# Substitutions in a minibinder against a DUF3303 domain-containing protein

The target was a DUF3303 domain-containing protein from Pseudomonadota, possibly a single domain of it. Its site comprised the end of a helix, the following loop and a neighboring strand.

Target sequence: MLFIVSWSISSANRNSAIERFLKTGGAPPTGVKMLGRWHAVGGASGFGVAEASDPAAIQKWVLEWSDLMTMEVQAALTDEQIAPLLAAAVGKQ

Starting minibinder, 87 residues: LSELIELIRKYLDEEEKEYFVNFVESFDIESPTFLGNAYLFLMYHIGPDEEYGEKIREIFEKASKRELRKALREAARILKEELRRAQ

This is the structural model for those sequences.
């Protein structure tokens, strides 16, 4: 299952978040696979795409960072996954 | 690329080795953002030593992306075994 994971950091937590990120590489916990991570220009936010079979693993990741930043999670689909749903929605042409 | 593996083995302490292994294992090694993150990690932990920071920078500049991914995966495998035996 794929997830879009977005974060934002307040100015009060900026240095602490930077230090933890540099120290740990920002690695998610066991059960989460990072497929890519991008940082917004300006340094206060970013997003990544992660894969996990159990959303509880994503929740654990969110909780590990909740002292420093806000993380938002969206379940996501590939083109292959969404294509039959889209076709059904507009009729089976 | 054996030099990169040796730098990682020699200069990371036990806690830093755990962070490195977790990073490599949790990141898709073929991701377009993997090597940039690996470089940042290594420059943070090893790079403060000027000589070794220069060596890491040179290695990342000269080696192909495929060679770097292979070396980082191998380093993580070696470190994971070392950490397991230290238990």
């Amino acid at each position: 299952m794929l997830f879009i994971v977005s974060w934002s950091i307040s100015s009060a937590n900026r240095n602490s978040a930077i230090e933890r990120f540099l120290k740990t590489g920002g690695a998610p916990p066991t059960g989460v696979k990072m497929l890519g991570r991008w940082h917004a220009v300006g340094g206060a936010s970013g997003f990544g795409v992660a894969e996990a079979s159990d959303p509880a693993a994503i929740q654990k990741w969110v909780l590990e960072w909740s002292d420093l930043m806000t993380m938002e999670v969206q379940a996501a689909l590939t083109d292959e996954q969404i294509a039959p749903l889209l076709a059904a929605a507009v009729g089976k042409q | 690329l054996s030099e990169l593996i040796e730098l990682i083995r020699k200069y990371l302490d036990e806690e830093e080795k755990e962070y490195f292994v977790n990073f490599v294992e949790s990141f898709d090694i073929e991701s377009p953002t993997f090597l940039g993150n690996a470089y940042l990690f290594l420059m943070y932990h090893i790079g403060p030593d000027e000589e070794y920071g220069e060596k890491i920078r040179e290695i990342f500049e000269k080696a192909s992306k495929r060679e770097l991914r292979k070396a980082l995966r191998e380093a993580a495998r070696i470190l994971k075994e070392e950490l397991r035996r230290a238990q």

Binder helices 2 and 3 initially covered target Leu22 to Gly25, while the loop between them and its flanking residues followed the target strand from Met34 to Trp38. All structures and outcomes were computed, and none was checked by experiment.

Each step modified the parent sequence, meaning the best design so far, and its substitutions were carried forward only if the prediction improved.

## Step 1: p.Glu15Gln/p.Ser31Lys

Binder Glu15, in helix 2, grazed target Lys23, and binder loop residue Ser31 hydrogen-bonded to the backbone of target Leu35. The variant was predicted to bind worse. It had no reliable pose, possibly because a long lysine could not reproduce serine's short-range bond.

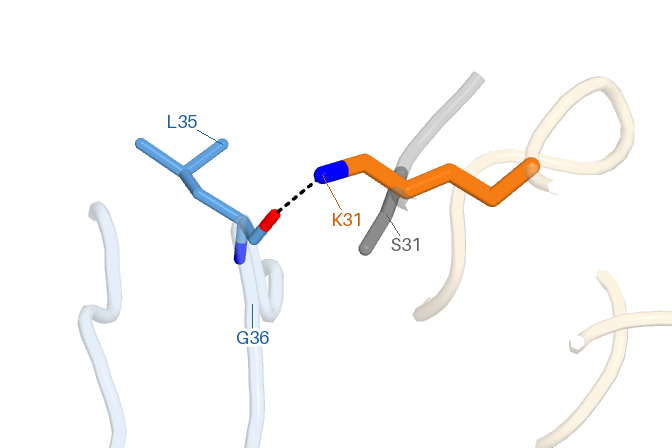
Binder p.Ser31Lys near target Leu35 and Gly36, with the old side chain gray, the new one orange and target residues blue. Only one of the repeated predictions is pictured each time, with dashes for its possible hydrogen bonds; a bond that most other predictions lack is treated as absent in the text.

## Step 2: p.Thr33Glu/p.Leu40Phe

In binder helix 3, Thr33 lay against target Arg37 and Trp38 and hydrogen-bonded to the Arg37 backbone, while Leu40 just reached target Leu22. The modelled interface deteriorated, leaving the binder's placement uncertain. Glutamate may have been too long for threonine's niche, although the bulkier phenylalanine could also have contributed.

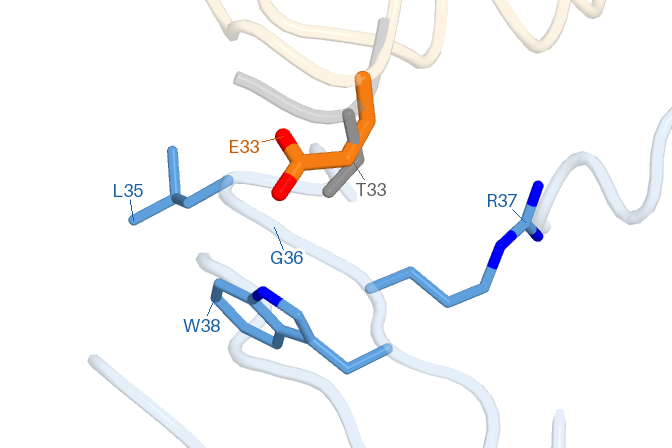
Binder p.Thr33Glu beside target Leu35 to Trp38.

## Step 3: p.Glu15Gln/p.Ser31Phe

Binder Glu15, marginally touching target Lys23, again became glutamine, and phenylalanine replaced the serine bonded to target Leu35. This pair came out behind in the prediction. No dependable contacts emerged; loss of the serine hydroxyl would fit both this result and step 1, but so would the shared glutamine.

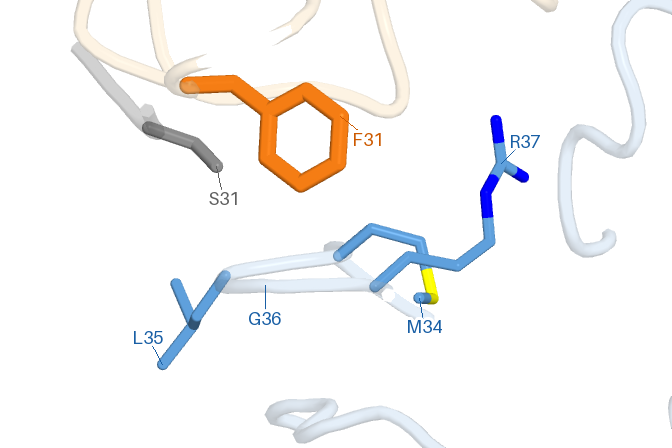
Binder p.Ser31Phe with target Met34 to Arg37.

## Step 4: p.Tyr19Trp/p.Ser26Val

In binder helix 2, Tyr19 rested on target Lys23 and Thr24, while Ser26 met target Pro28 and shared a backbone hydrogen bond with target Met34. The substitutions were predicted to be strongly deleterious. The complex was not confidently modelled; branched valine may have distorted the backbone pairing, or tryptophan may have crowded the target helix.

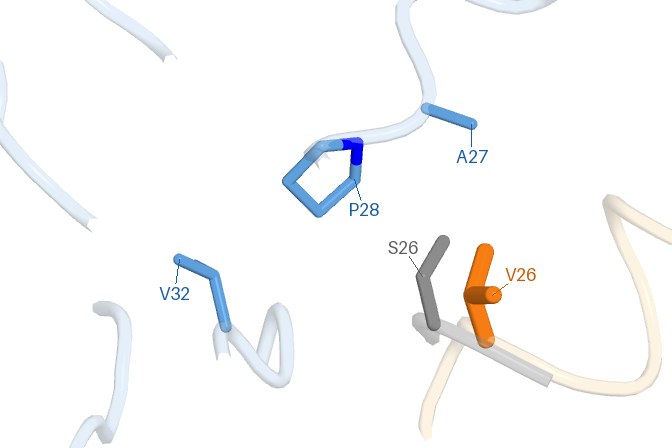
Binder p.Ser26Val near target Ala27, Pro28 and Val32.

## Step 5: p.Tyr19Gln/p.Phe41Tyr

Both original binder rings, Tyr19 in helix 2 and Phe41 in helix 3, contacted target Thr24, with Tyr19 also covering target Lys23. Predicted binding was worse, and no clear arrangement emerged. Removing one ring while adding a hydroxyl to the other may have disturbed their nonpolar packing.

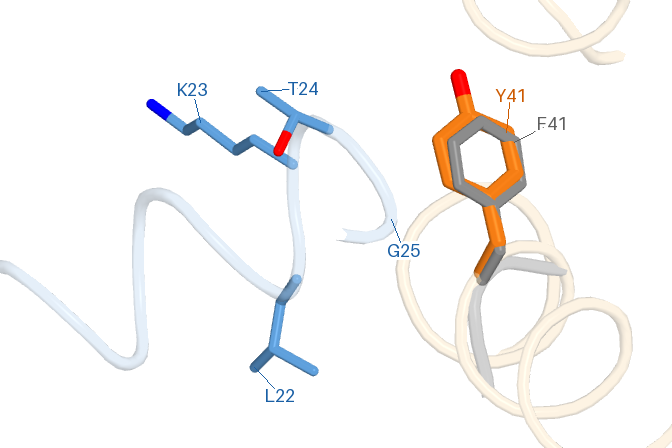
Binder p.Phe41Tyr beside target Leu22 to Gly25.

## Step 6: p.Glu15Gln/p.Thr33Leu

Binder Glu15 brushed target Lys23, whereas Thr33 engaged target Arg37 and Trp38. Replacing them made the modelled interface deteriorate sharply. New contacts could not be assigned, but leucine has no hydroxyl to offer the Arg37 backbone, a plausible cost that was not separated from that of Gln15.

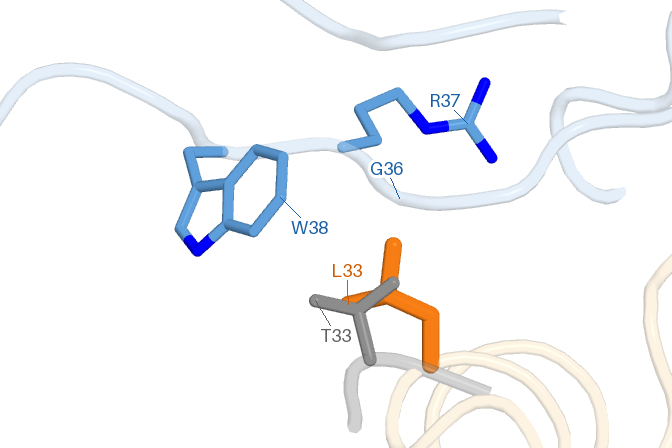
Binder p.Thr33Leu with target Gly36, Arg37 and Trp38.

## Step 7: p.Tyr19Ala/p.Phe27Tyr

Binder Tyr19 covered target Lys23 and Thr24, and Phe27, in the binder loop, lay across target Met34, Gly36 and Arg37. The variant came out far ahead in the prediction and became the parent sequence.

Ala19 only skimmed Lys23, and Tyr27 retained packing with Met34 alone. Elsewhere, binder Thr33 gained contact with target Gly36, and binder Asn37 formed a hydrogen bond to the backbone of target Gly25. Because the substituted residues themselves lost contacts, the benefit may have come from helix 3 settling differently against the target. Neither substitution could be credited alone.

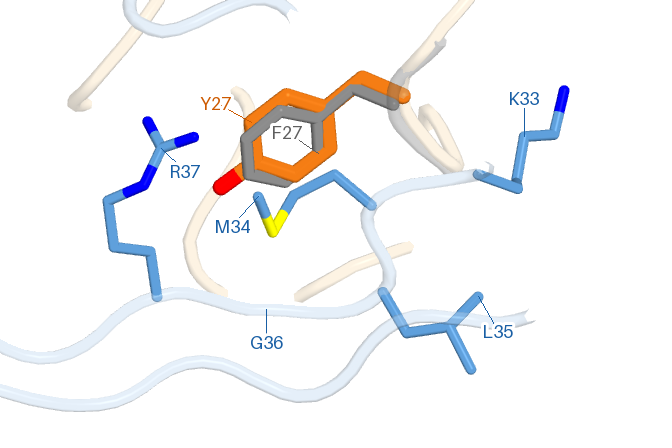
Binder p.Phe27Tyr alongside target Lys33 to Arg37.

## Step 8: p.Asn22Gln/p.Tyr27Phe

Binder Asn22, in helix 2, lightly touched target Ala27 and was lengthened, while Tyr27, against target Met34, reverted to phenylalanine. The design was predicted to bind much worse and could not be placed reliably. This suggested a role for the tyrosine hydroxyl, although no hydrogen bond to the target explained it and Gln22 confounded the comparison.

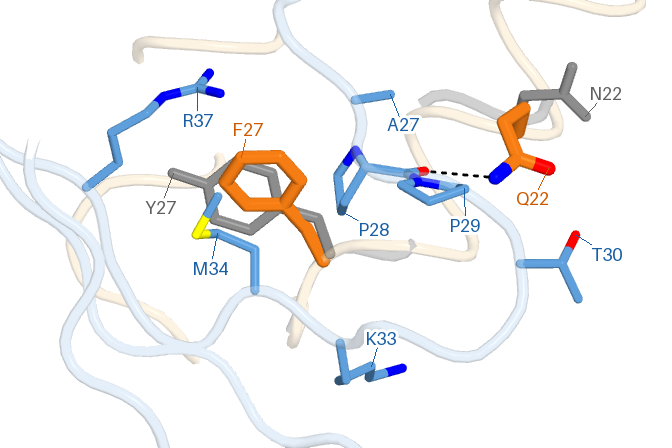
Binder p.Asn22Gln/p.Tyr27Phe among target residues including Ala27, Pro28, Met34 and Arg37.

## Step 9: p.Ala19Pro/p.Tyr44Gln

Binder Ala19 scarcely reached target Lys23, while Tyr44, in helix 3, leaned on target Leu22 and Lys23. A large deterioration of the modelled interface followed, with no trustworthy pose. Proline probably disrupted helix 2, and glutamine would have offered less packing surface than the ring.

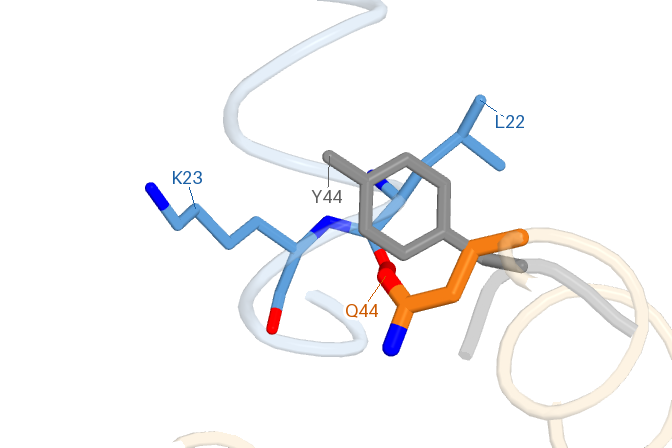
Binder p.Tyr44Gln near target Leu22 and Lys23.

## Step 10: p.Tyr27Arg/p.Thr33His

Binder Tyr27 contacted target Met34, and Thr33 fitted against target Gly36 to Trp38, bonding to the Arg37 backbone. The pair fell far behind in the prediction. Its geometry was unresolved; histidine may have been too bulky beside the strand, and arginine may have brought an unfavorable charge near target Arg37.

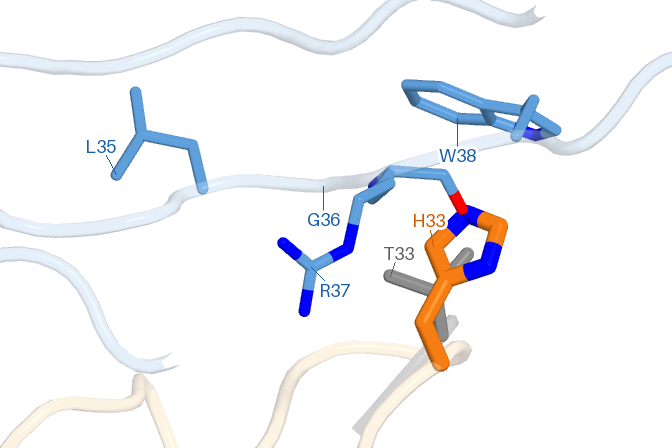
Binder p.Thr33His with target Leu35 to Trp38.

## Step 11: p.Asp28Ile/p.Ser31Val

In the binder loop, Asp28 paired its backbone with that of target Met34 and touched target Leu35, whose backbone bonded to Ser31. The change was predicted to be highly deleterious. No convincing complex was obtained, perhaps because the branched, nonpolar residues removed the serine bond and reshaped the loop.

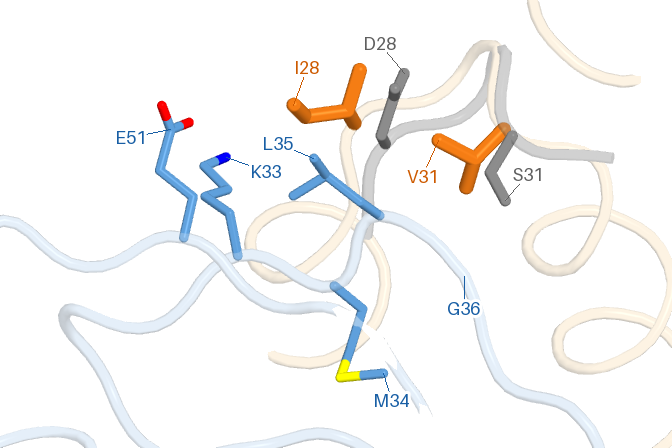
Binder p.Asp28Ile/p.Ser31Val near target Lys33 to Gly36 and Glu51.

## Step 12: p.Ser26Tyr/p.Phe41Ile

Binder Ser26 adjoined target Pro28 and bonded through its backbone to target Met34, while Phe41 covered target Lys23 and Thr24. The variant was predicted to bind far worse, and its position was uncertain. As in step 4, a larger residue may not have fitted at position 26, though losing the Phe41 ring was another explanation.

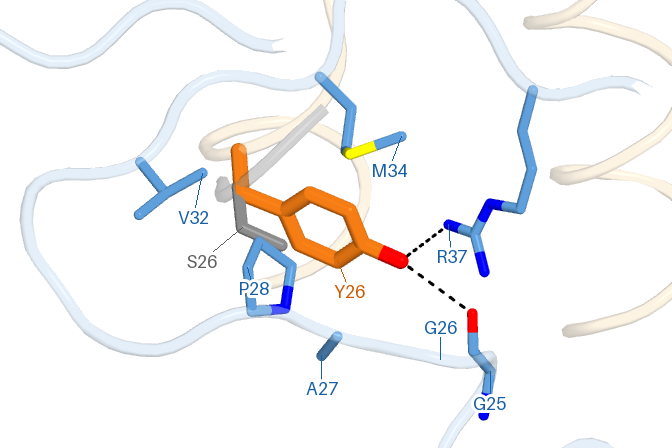
Binder p.Ser26Tyr among target residues including Gly25, Pro28, Val32 and Met34.

## Step 13: p.Ala19Tyr/p.Asn37Ser

Binder Ala19, in faint contact with target Lys23, reverted to tyrosine, and serine replaced helix 3 residue Asn37, which hydrogen-bonded to target Arg37 and the Gly25 backbone. The modelled interface improved, making this the parent sequence.

Tyr19 again rested on target Lys23 and Thr24. Ser37 kept the bond to Arg37 but not to Gly25, and binder Leu40 now packed against target Leu22. The restored ring plausibly added useful surface, while the shorter serine may have let helix 3 sit closer; their contributions were not separated.

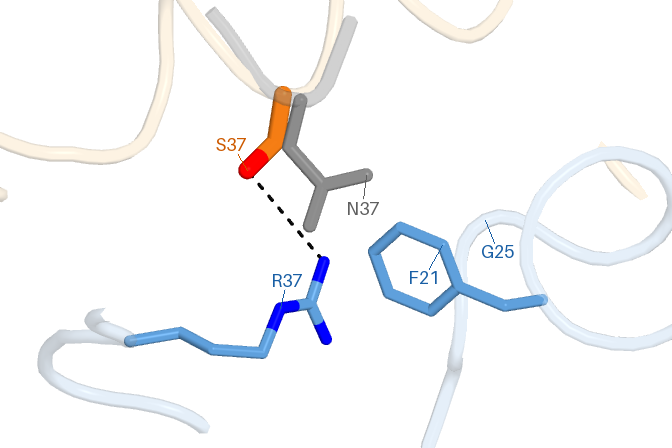
Binder p.Asn37Ser with target Phe21, Gly25 and Arg37.

## Step 14: p.Glu54Arg/p.Arg73Lys

Binder Glu54, in helix 4, and Arg73, in helix 5, had no consistent target contact. The substitutions were predicted to be neutral and were not kept. Neither replacement engaged the target, probably explaining why even a charge reversal was tolerated.

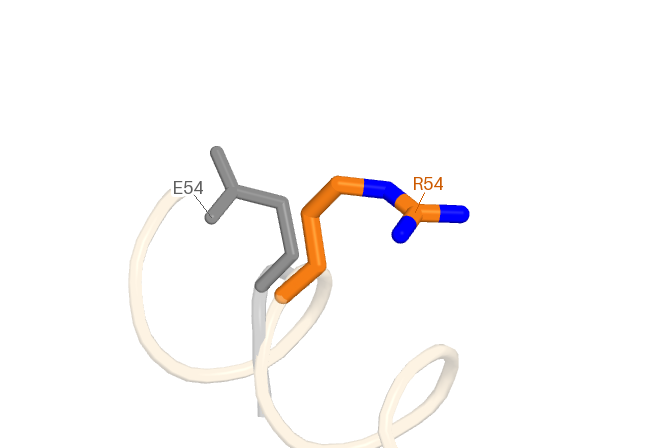
Binder p.Glu54Arg, with no target residue close enough to draw.

## Step 15: p.Lys10Arg/p.Lys70Glu

These binder lysines, in helices 1 and 5, lay outside the interface. The variant finished about level with the parent sequence in the prediction. Arg10 and Glu70 also lacked stable target partners and presumably remained solvated.

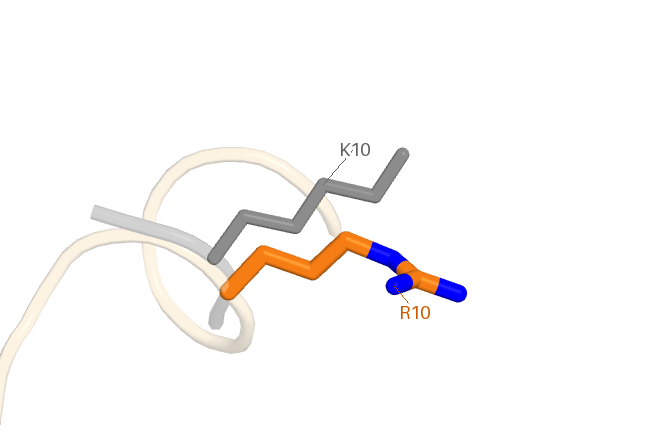
Binder p.Lys10Arg, with no target residue in drawing range.

## Step 16: p.Glu50Pro/p.Ile56Val

Neither Glu50 nor Ile56, both in binder helix 4, touched the target persistently. Predicted binding was essentially unchanged. The replacements also stayed off the interface, so any local effect apparently did not reach the binding face.

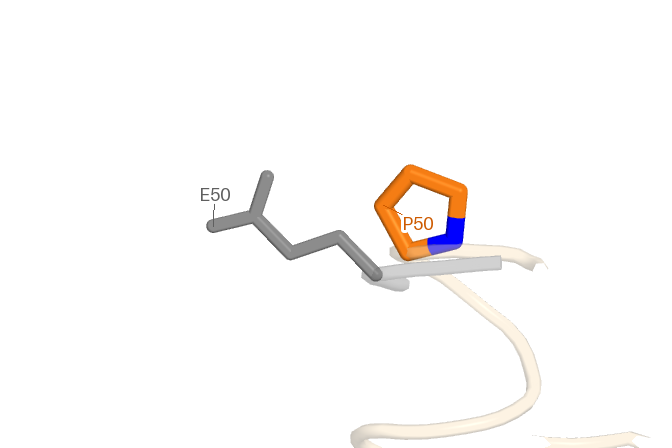
Binder p.Glu50Pro, with the target too distant to draw.

## Step 17: p.Glu50Pro/p.Glu54Arg

This step combined substitutions at two binder helix 4 glutamates that lacked lasting target contacts. The modelled interface stayed much the same. Pro50 and Arg54 formed none either, suggesting that negative charge here mattered little.

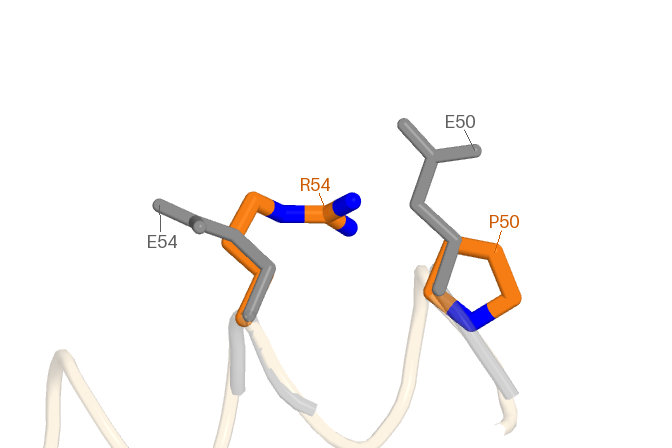
Binder p.Glu50Pro/p.Glu54Arg, with no target residue near enough to show.

## Step 18: p.Asp13Asn/p.Arg73Lys

Binder Asp13, in the loop after helix 1, and Arg73 had no regular partners on the target. The pair came out neither ahead nor behind in the prediction. Both replacements remained outside the interface, which probably accounted for the result.

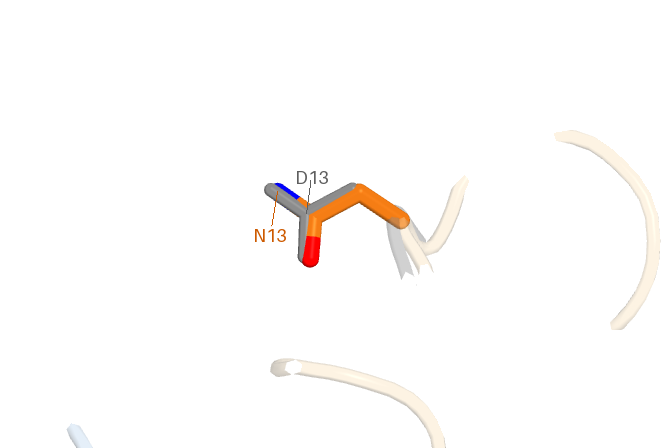
Binder p.Asp13Asn, with no target residue close enough to appear.

## Step 19: p.Asp28Trp/p.His45Pro

Binder Asp28 paired with the target Met34 backbone and touched Leu35, while His45, in helix 3, lay against target Lys23 and hydrogen-bonded to its backbone. The modelled interface deteriorated greatly.

Trp28 preserved the aspartate's contacts, but Pro45 merely grazed target Leu22, and binder Tyr44 lost its packing against target Lys23. A new salt bridge from binder Glu15 to Lys23 did not compensate. The losses pointed to proline disturbing helix 3, although a cost from tryptophan was not excluded.

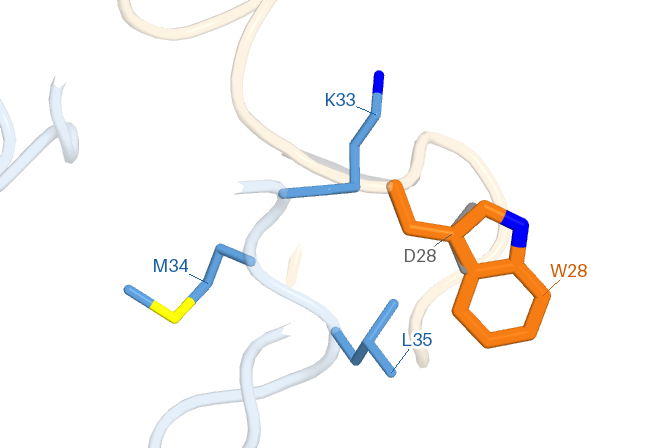
Binder p.Asp28Trp beside target Lys33, Met34 and Leu35.

## Final design: p.Phe27Tyr/p.Asn37Ser

The best design arose in step 13 and was predicted to bind far better than the start. With Tyr19 restored, it differed only at positions 27 and 37.

Final sequence: LSELIELIRKYLDEEEKEYFVNFVESYDIESPTFLGSAYLFLMYHIGPDEEYGEKIREIFEKASKRELRKALREAARILKEELRRAQ

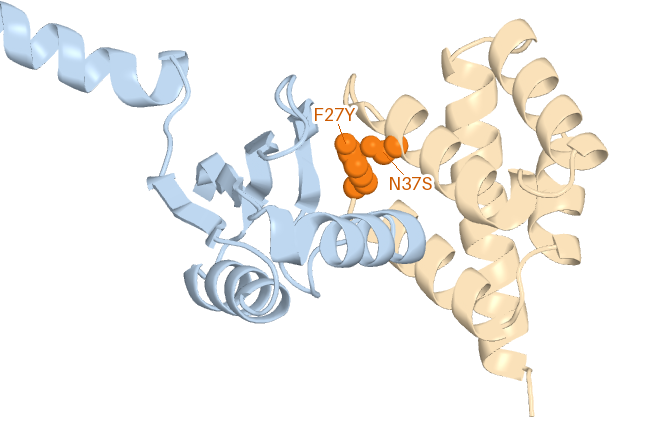
The final complex, with the target pale blue, the binder pale orange and the side chains changed by p.Phe27Tyr/p.Asn37Ser as orange spheres.

## What the predictions favored

Along the target strand, the predictions favored backbone pairing and small polar side chains. Binder Ser26 and Asp28 paired with the backbone of target Met34, and the binder Glu25 backbone bonded to target Lys33. Binder Ser31 and Thr33 bonded to the backbones of target Leu35 and Arg37, respectively. The preferred combination also placed binder Tyr27 against target Met34 and a short hydrogen-bonding residue, Ser37, at target Arg37.

Around target Phe21 to Gly25, the favored surface was aromatic and largely nonpolar: binder Tyr19, Phe23, Leu40, Phe41 and Tyr44, with His45 bonding to the target Lys23 backbone. Position 19 also accommodated alanine alongside Tyr27.

Because substitutions came in pairs, individual liabilities remained inferences. The predictions argued against larger or nonpolar replacements at binder positions 26, 31 and 33, loss of the rings at 27, 41 and 44, and proline in the contacting helices. The tested positions away from the interface tolerated change but offered no predicted gain.